# Side-chain preferences of a minibinder against a Listeria YopX domain protein

The binder covered a surface of a Listeria YopX domain-containing protein formed by a short stretch of strand and loop and two helical segments, where charged side chains lay among polar and hydrophobic ones. All structures and binding effects described here were computed, and none was measured in a laboratory.

Target sequence: MNFQQLKKMNQGVIYEVYTNMESSEFFYVGYIQKVFNEFIILESYSECGTFDGFRIIDTARVFKMQVGTQYLERYRNSSRVSGQLPQLEDGKNVLLEFIEWGKTQNKLVEFIMAWDEKIIGTVVSIDEGILAIDSILDSNFKPDGRCFFEYEDIIEVGLDTNYLKLGIGENG

Starting binder, of 72 residues: GKAEVEKRLDELIAAAKALKPSEDSYPILGEIEQALVDTAEAGIPEGLTALYREALNEWREAVKGNRDYVNQ

Computed backbone of the complex, before any changes:
């Protein structure tokens, strides 16, 4: 989907958000927190109904959204409990600002790469389009050296997700 | 304290396992998840995340194939 289509979405209602055409049954659940020219911020909720962090997602990755489904009825009585985000501005590099905020808060950051790899860790530096991450191995949540990649290859970034907080990657 | 949280989590997980997976067990899983998240910075007691994962997987398996109750 593009900016104009996503901008029309109601930020006060919960959606199913589909981002993976290779696994088209998978979806995020959440509120559209903000719409930028090339990204959305999703206020995400787990399948158990708890706040599941924020995600910045490339608009081109969103291929389907649903509202008012029977599945979404399980969230009817959930209250919105969300973390804090900095004020992000359209016309800036909002992806970089989101990542920098995670860095300044010393948070674990979750990246989905253009080749569909999940990379997790703490941001060490962002210099001339290259991120340096002190990575965490997904299988045991222990340090796994330093990873380097181009920020232009990032398609999704997650902060404060239950996966990052609990190390429950297989169930998340 | 920490011991009280561990006791509460154990009770919630046992209650979740005793219920048939359904809409009735969903709020209990949410309470367990929130309690784990609330304790994460202080250090989650060893084994509690595994118990939660087991309870969650049992719930997912029970609702498997019902597209109205799964998001994957």
């Amino acid at each position: 989907m593009n900016f104009q289509q996503l901008k029309k979405m109601n930020q006060g209602v919960i959606y199913e958000v589909y981002t993976n055409m290779e696994s088209s049954e998978f979806f995020y659940v959440g509120y559209i927190q903000k719409v930028f020219n090339e990204f959305i911020i999703l206020e995400s909720y787990s399948e158990c109904g708890t706040f599941d962090g924020f995600r910045i997602i490339d608009t081109a990755r969103v291929f389907k959204m649903q509202v008012g489904t029977q599945y979404l009825e399980r969230y009817r009585n959930s209250s919105r409990v969300s973390g804090q985000l900095p004020q992000l501005e359209d016309g800036k590099n909002v992806l970089l600002e989101f990542i920098e905020w995670g860095k300044t808060q010393n948070k674990l950051v979750e990246f989905i790469m253009a080749w569909d790899e999940k990379i997790i860790g703490t941001v060490v530096s962002i210099d001339e389009g290259i991120l340096a991450i002190d990575s965490i191995l997904d299988s045991n949540f222990k340090p796994d050296g330093r990873c380097f990649f181009e920020y232009e290859d990032i398609i999704e970034v997650g902060l404060d997700t239950n996966y990052l907080k609990l190390g429950i990657g297989e169930n998340g | 304290g920490k011991a009280e949280v561990e006791k509460r989590l154990d009770e919630l997980i046992a209650a979740a396992k005793a219920l048939k997976p359904s809409e009735d067990s969903y709020p209990i899983l949410g309470e367990i998840e929130q309690a784990l998240v609330d304790t994460a910075e202080a250090g989650i007691p060893e084994g509690l995340t595994a118990l939660y994962r087991e309870a969650l997987n049992e719930w997912r398996e029970a609702v498997k194939g019902n597209r109205d109750y799964v998001n994957q």

The binder lay against the target's Ser46 to Thr50 stretch, Arg74, and the helix bearing Asn162, Lys165 and Leu166. Each trial was made from, and compared with, the best design so far, called the parent. Substituted residues are always the binder's, and their contact partners the target's.

## The binding face of helices 2 and 3

The first trial combined p.Val37Ile, p.Arg53Lys and p.Trp59Phe. Val37 had packed against Lys165 and Leu166, Arg53 had grazed Glu170, and Trp59 had rested on Arg74. The computed result was a probable impairment. No reliable pose emerged. Crowding at position 37 or a smaller ring at 59 might have been responsible, but neither was isolated.

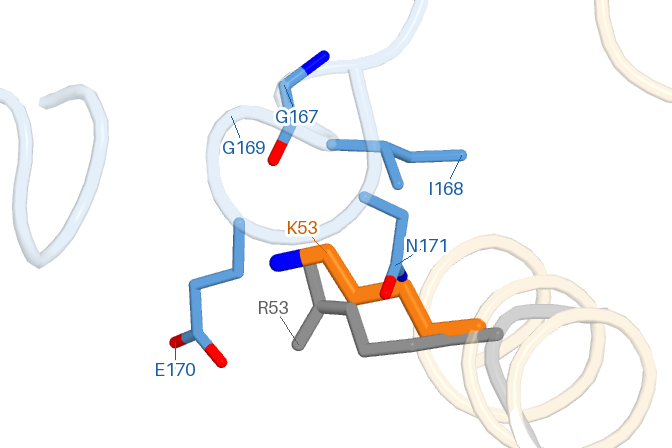
The binder's p.Arg53Lys, laid onto the parent's pose near target residues Gly167 to Asn171, with the old side chain gray, the new one orange and the target blue. Dashes in these pictures mark polar contacts in a single prediction; some don't hold up in repeat predictions, and the text doesn't count them.

The second trial introduced p.Gln34Lys where glutamine had only brushed Thr50. Predicted affinity was maintained, and the parent stayed. Lysine found no steady partner, suggesting that this position contributed little.

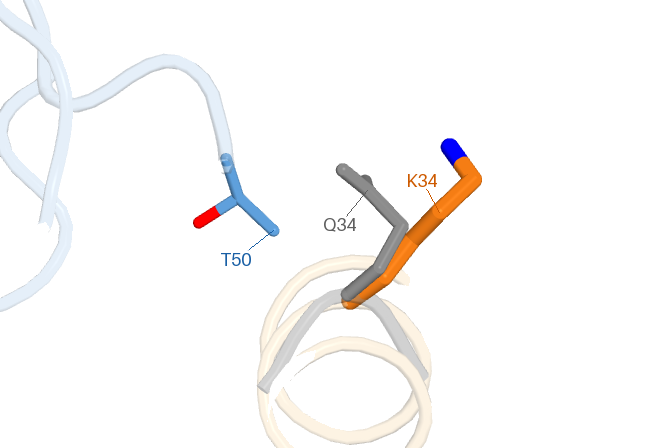
The substitution p.Gln34Lys beside the target's Thr50.

The third trial joined p.Tyr26Phe, p.Arg53Lys and p.Asn71Ser. Tyr26 had packed against Glu47, Cys48 and Arg74 and hydrogen-bonded to the Gly49 backbone, Arg53 had grazed Glu170, and Asn71 had touched the target's Tyr71. The modelled binder held the target about as firmly, and the parent stayed. Phe26 kept the packing without the hydrogen bond, Lys53 reached Ile168, and Ser71 packed against Phe27 and Tyr71, hydrogen-bonding to the latter. Either the lost hydroxyl mattered little or the new contacts compensated.

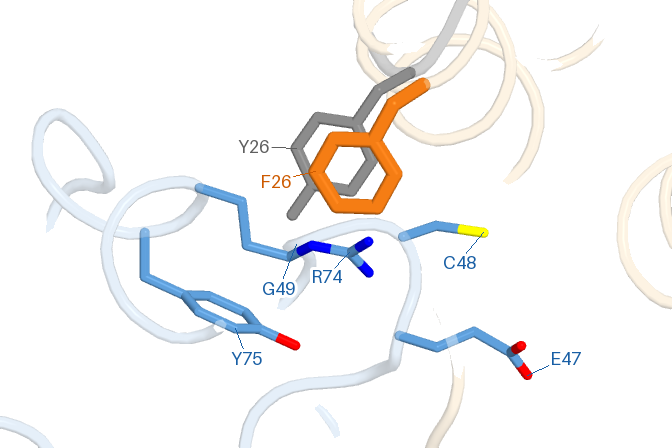
The substitution p.Tyr26Phe among the target's Glu47, Cys48, Gly49 and Arg74.

The fourth trial made p.Tyr26Phe and p.Arg53Lys at those same contacts, with p.Gly30Gln where glycine had lain just within reach of Cys48 and Thr50. The prediction was a probable impairment, and the binder could not be placed with confidence. Glutamine may not have fitted so close to the target loop, although the absence of Ser71 also distinguished this variant from the previous one.

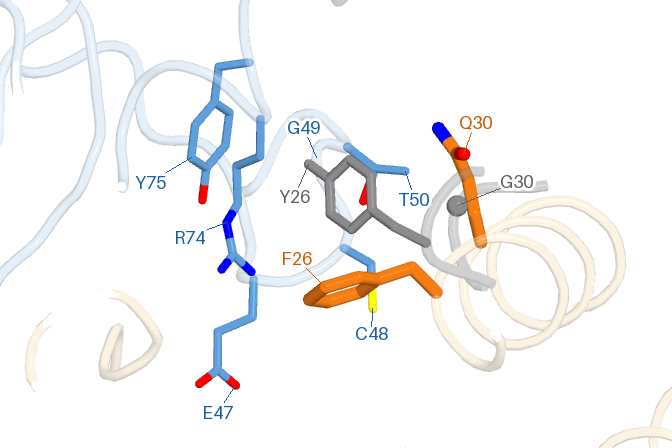
The substitutions p.Tyr26Phe and p.Gly30Gln near the target's Glu47 to Thr50 and Arg74.

The fifth trial made p.Val37Arg alone, replacing the valine against Lys165 and Leu166. Predicted affinity worsened, and no dependable pose remained. A long, positive side chain was probably ill suited to a snug hydrophobic contact beside a lysine.

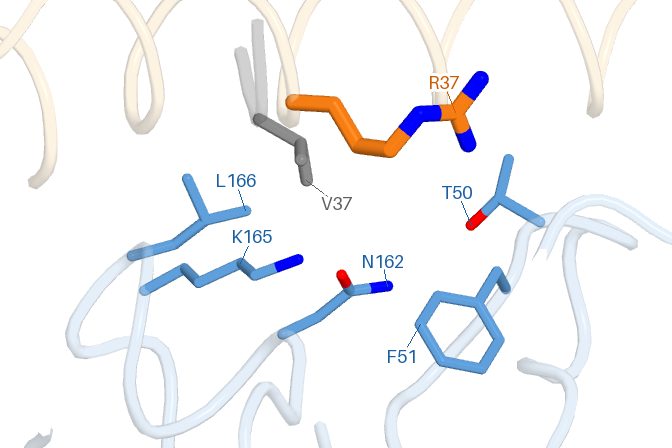
The substitution p.Val37Arg, laid onto the parent's pose near the target's Asn162, Lys165 and Leu166.

## The rim of the interface and the supporting helices

The sixth trial introduced p.Lys64Glu in helix 3, where lysine had made no steady contact. The binder was predicted to hold the target more firmly and became the parent. Glu64 formed a salt bridge with Arg74, and the binder's Val70 gained packing against the target's Phe26. Reversing the charge plausibly turned repulsion from Arg74 into attraction.

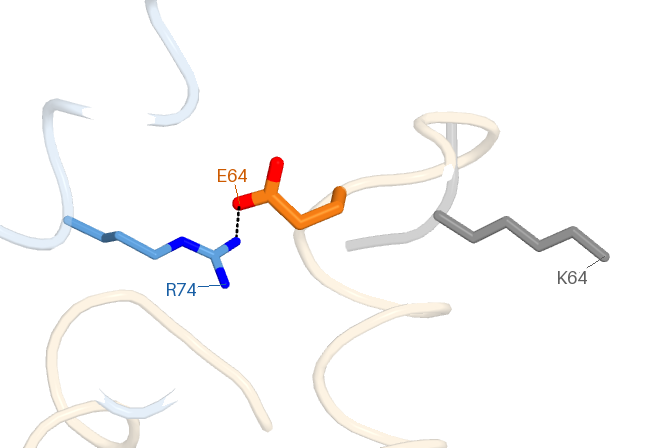
The substitution p.Lys64Glu beside the target's Arg74, with the old binder laid onto the new pose.

The seventh trial combined p.Tyr26Phe, p.Leu36Tyr and p.Arg67Lys. In this parent Tyr26 had added backbone hydrogen bonds with Glu47, Cys48 and Gly49 to its packing, while Leu36 had skimmed Leu166 and Arg67 had skimmed Tyr71. The computed effect was a probable impairment, and a large one, leaving no credible pose. The hydroxyl may have mattered more here, or Tyr36 may have been too bulky, but the effects could not be separated.

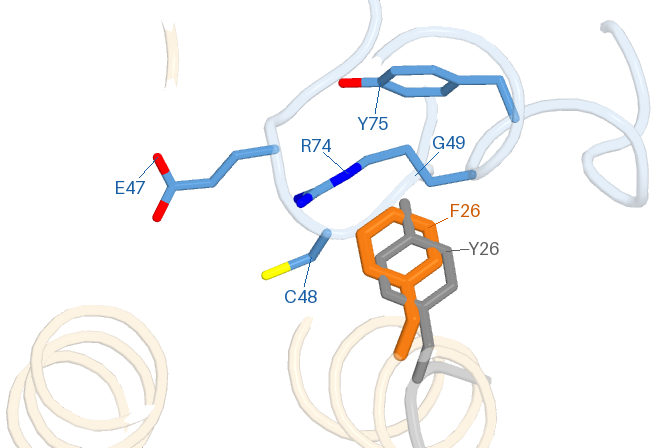
The substitution p.Tyr26Phe near the target's Glu47, Cys48, Gly49 and Arg74.

The eighth trial made p.Ala16Ser in helix 1, where alanine had no lasting target contact. Predicted affinity improved, and the variant became the parent. Serine also stayed clear of the target, although the binder's Glu33 regained a hydrogen bond to Asn162 seen in the starting design. Any benefit was presumably indirect.

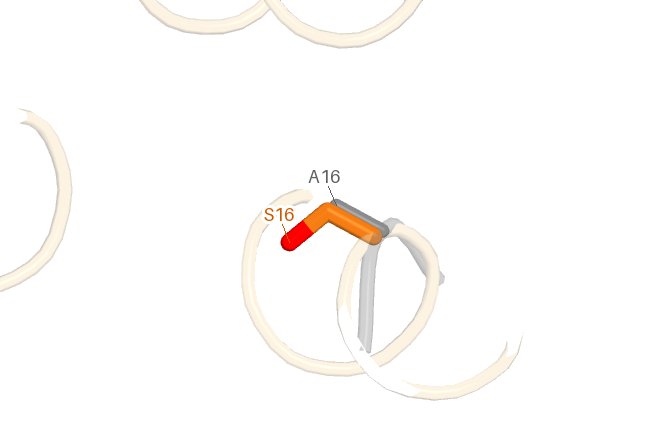
The substitution p.Ala16Ser, with no target residue close enough to be drawn.

The ninth trial joined p.Ser22Ala, p.Glu31Lys and p.Leu56Ala. Ser22 and Glu31 had lacked steady partners, while Leu56 had packed against Glu47. The modelled binder held the target far less firmly, and its placement became uncertain. Shortening Leu56, the only one in contact, was a plausible but unproven cause.

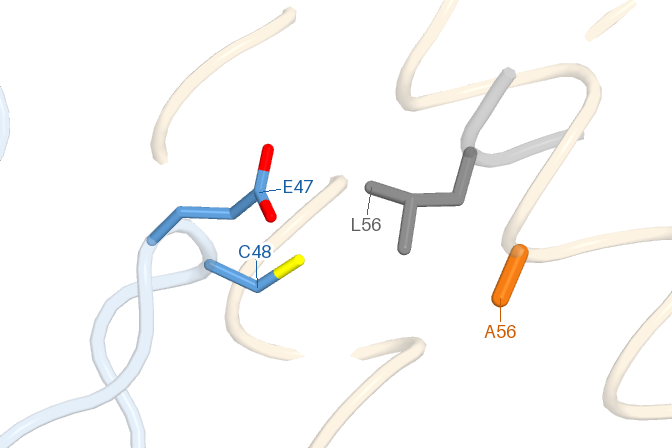
The substitution p.Leu56Ala, laid onto the parent's pose near the target's Glu47 and Cys48.

The tenth trial combined p.Leu29Val, p.Leu36Arg and p.Ala40Gly. Leu29 had rested on Cys48, Leu36 had grazed Leu166, and Ala40 had packed against Lys165. The prediction was a probable, severe impairment, with no trustworthy pose. Reduced packing, added positive charge near Lys165 and a helix-weakening glycine could each have contributed.

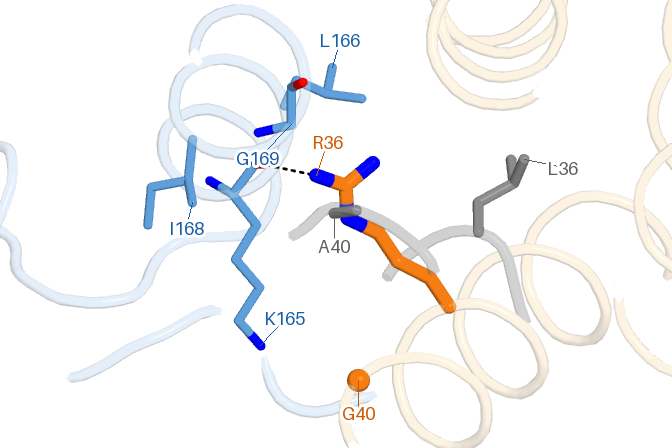
The substitutions p.Leu36Arg and p.Ala40Gly near the target's Lys165, Leu166, Ile168 and Gly169.

The eleventh trial brought together p.Asp10Arg, p.Ser22Ala and p.Glu31Lys, all at positions without steady target contact. Predicted affinity improved greatly, and all three were carried forward. None of the new residues engaged the target, but the pose shifted. The binder's Glu41 gained packing and a salt bridge with Lys165, and Tyr52 met Gly169, while Ile44 lost its contacts with Leu166 and Gly169, and Thr49 left Glu170. The contacts did not explain the shift. Ala22 and Lys31 were evidently acceptable alongside Arg10, which strengthened the suspicion of p.Leu56Ala in the ninth trial.

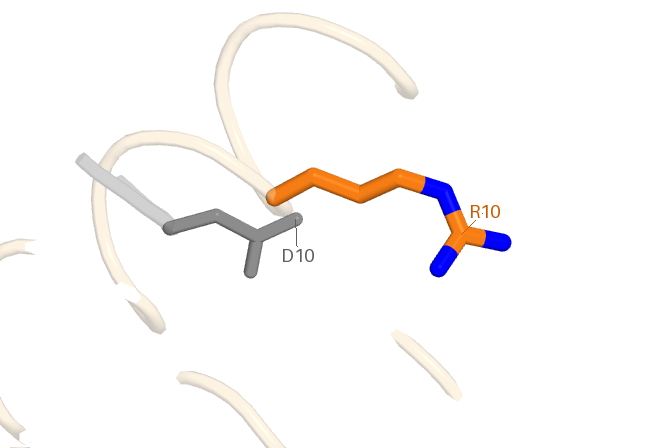
The substitution p.Asp10Arg, with no target residue close enough to be drawn.

## The start of helix 2 and the flanking contacts

The twelfth trial combined p.Glu23Leu, p.Asp24Ala and p.Thr39Leu. Glu23 had formed a salt bridge with Arg74, and the other two had no steady partners. The modelled binder held the target about as firmly, so the parent stayed. Leu23 packed against Glu73 and Arg74, Ala24 and Leu39 remained unengaged, and the binder's Arg67 reached Glu47. The new packing may have offset the lost salt bridge.

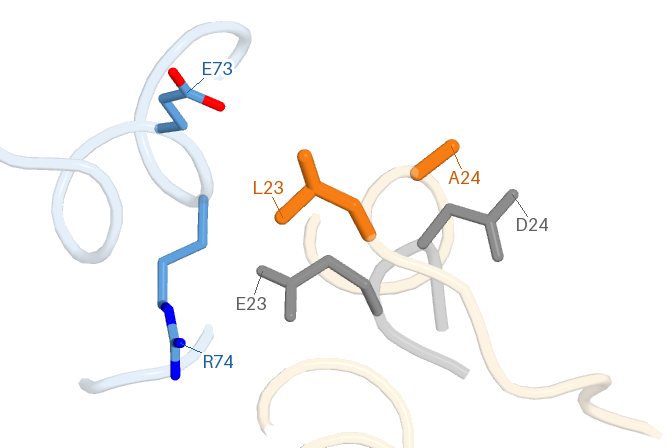
The substitutions p.Glu23Leu and p.Asp24Ala near the target's Glu73 and Arg74.

The thirteenth trial made p.Glu23Leu and p.Thr39Leu at those same sites, with p.Leu56Ala where leucine had now come to lie against Leu166 and Glu170. The computed result was a probable improvement, and the variant became the parent. Leu23 again packed against Glu73 and Arg74, Leu39 stayed unengaged, and Ala56 kept only Glu170. Elsewhere on the binder, Asp24 formed a salt bridge with Arg76, Trp59 met Cys48, and Arg67 met Glu47. Retaining Asp24, shortening Leu56, or both could explain the advantage over the previous trial. Any need for leucine at 56 apparently depended on the pose.

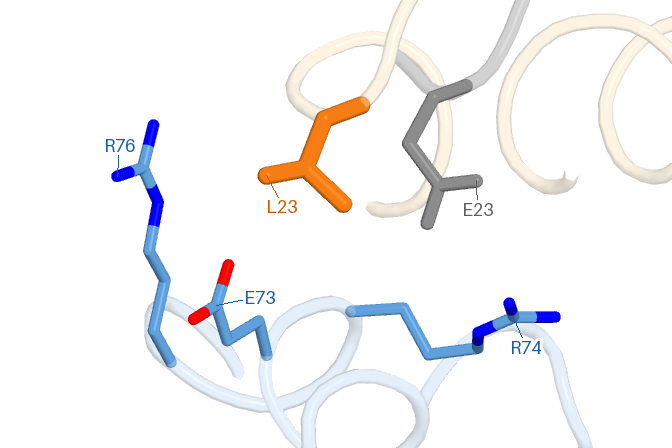
The substitution p.Glu23Leu near the target's Glu73, Arg74 and Arg76.

The fourteenth trial joined p.Pro27Val, p.Glu41Asp and p.Asn57Val. Pro27 had brushed Asn77, Glu41 had packed and paired with Lys165, and Asn57 had brushed Glu170. Predicted affinity worsened sharply, and no convincing pose was found. Aspartate may have been too short to pair well with Lys165, though either valine could also have disturbed its helix.

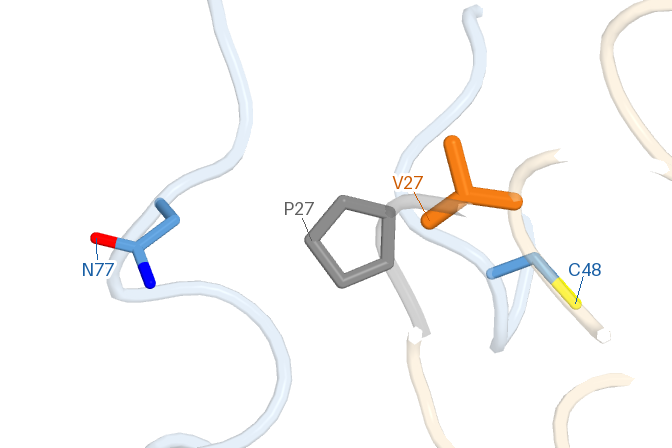
The substitution p.Pro27Val, laid onto the parent's pose near the target's Cys48 and Asn77.

The fifteenth trial made p.Leu23Lys alone, replacing the leucine against Glu73 and Arg74. The binder was predicted to hold the target far less firmly. Lysine made no steady contact and the pose shifted, breaking the links of the binder's Asp24 to Arg76, Tyr26 to Arg74 and Ile44 to Gly169. Because glutamate and leucine had both been accommodated, repulsion from the nearby target arginines was the likely cause.

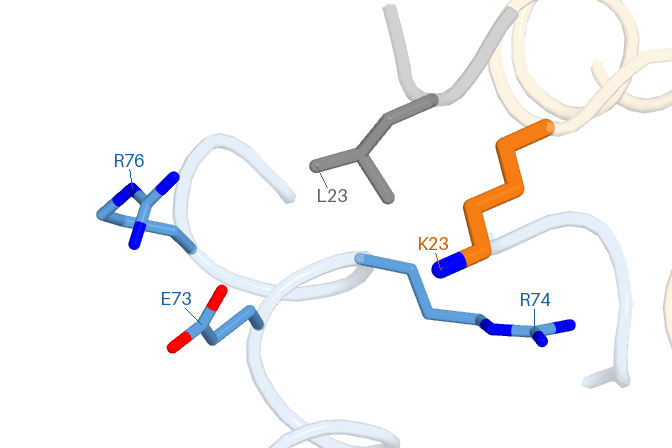
The substitution p.Leu23Lys near the target's Glu73, Arg74 and Arg76.

## The interface as a whole

The best design came from the thirteenth trial. It carried p.Asp10Arg, p.Ala16Ser, p.Ser22Ala, p.Glu23Leu, p.Glu31Lys, p.Thr39Leu, p.Leu56Ala and p.Lys64Glu, had a confidently modelled interface, and was predicted to bind far better than the start.

Its sequence: GKAEVEKRLRELIAASKALKPALDSYPILGKIEQALVDLAEAGIPEGLTALYREAANEWREAVEGNRDYVNQ

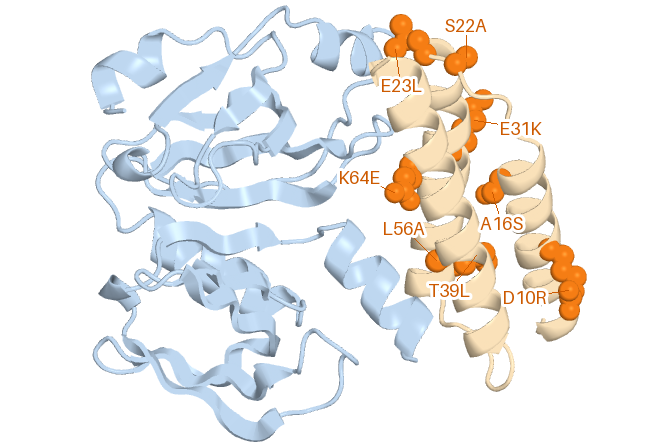
The whole final complex, with the target pale blue, the binder pale orange and the side chains that differ from the start as orange spheres.

The predictions favored hydrophobic packing around the target's Cys48, supplied by the binder's Tyr26, Leu29, Trp59 and Val63, and a compact Val37 against Lys165 and Leu166. Leu23 covered Glu73 and Arg74, and Tyr52 and Ala56 lay against Glu170. Among the binder's polar residues, Glu33 hydrogen-bonded to Ser46, Thr50 and Asn162, while complementary charges paired Asp24 with Arg76, Glu41 with Lys165, Arg60 with Glu170 and Arg67 with Glu47. Glutamate was preferred to lysine at 64, although its salt bridge was not among the final contacts. Many of these positions were never varied alone, so their roles rested largely on the modelled structure.

The predictions most clearly disfavored lysine at 23 and arginine at 37, both facing basic target residues. Combined substitutions gave weaker grounds for avoiding bulk at 30, tyrosine or arginine at 36, and shorter side chains at 29, 40, 41 and 59. Overall, they favored close nonpolar packing bordered by charges opposite to the target's own.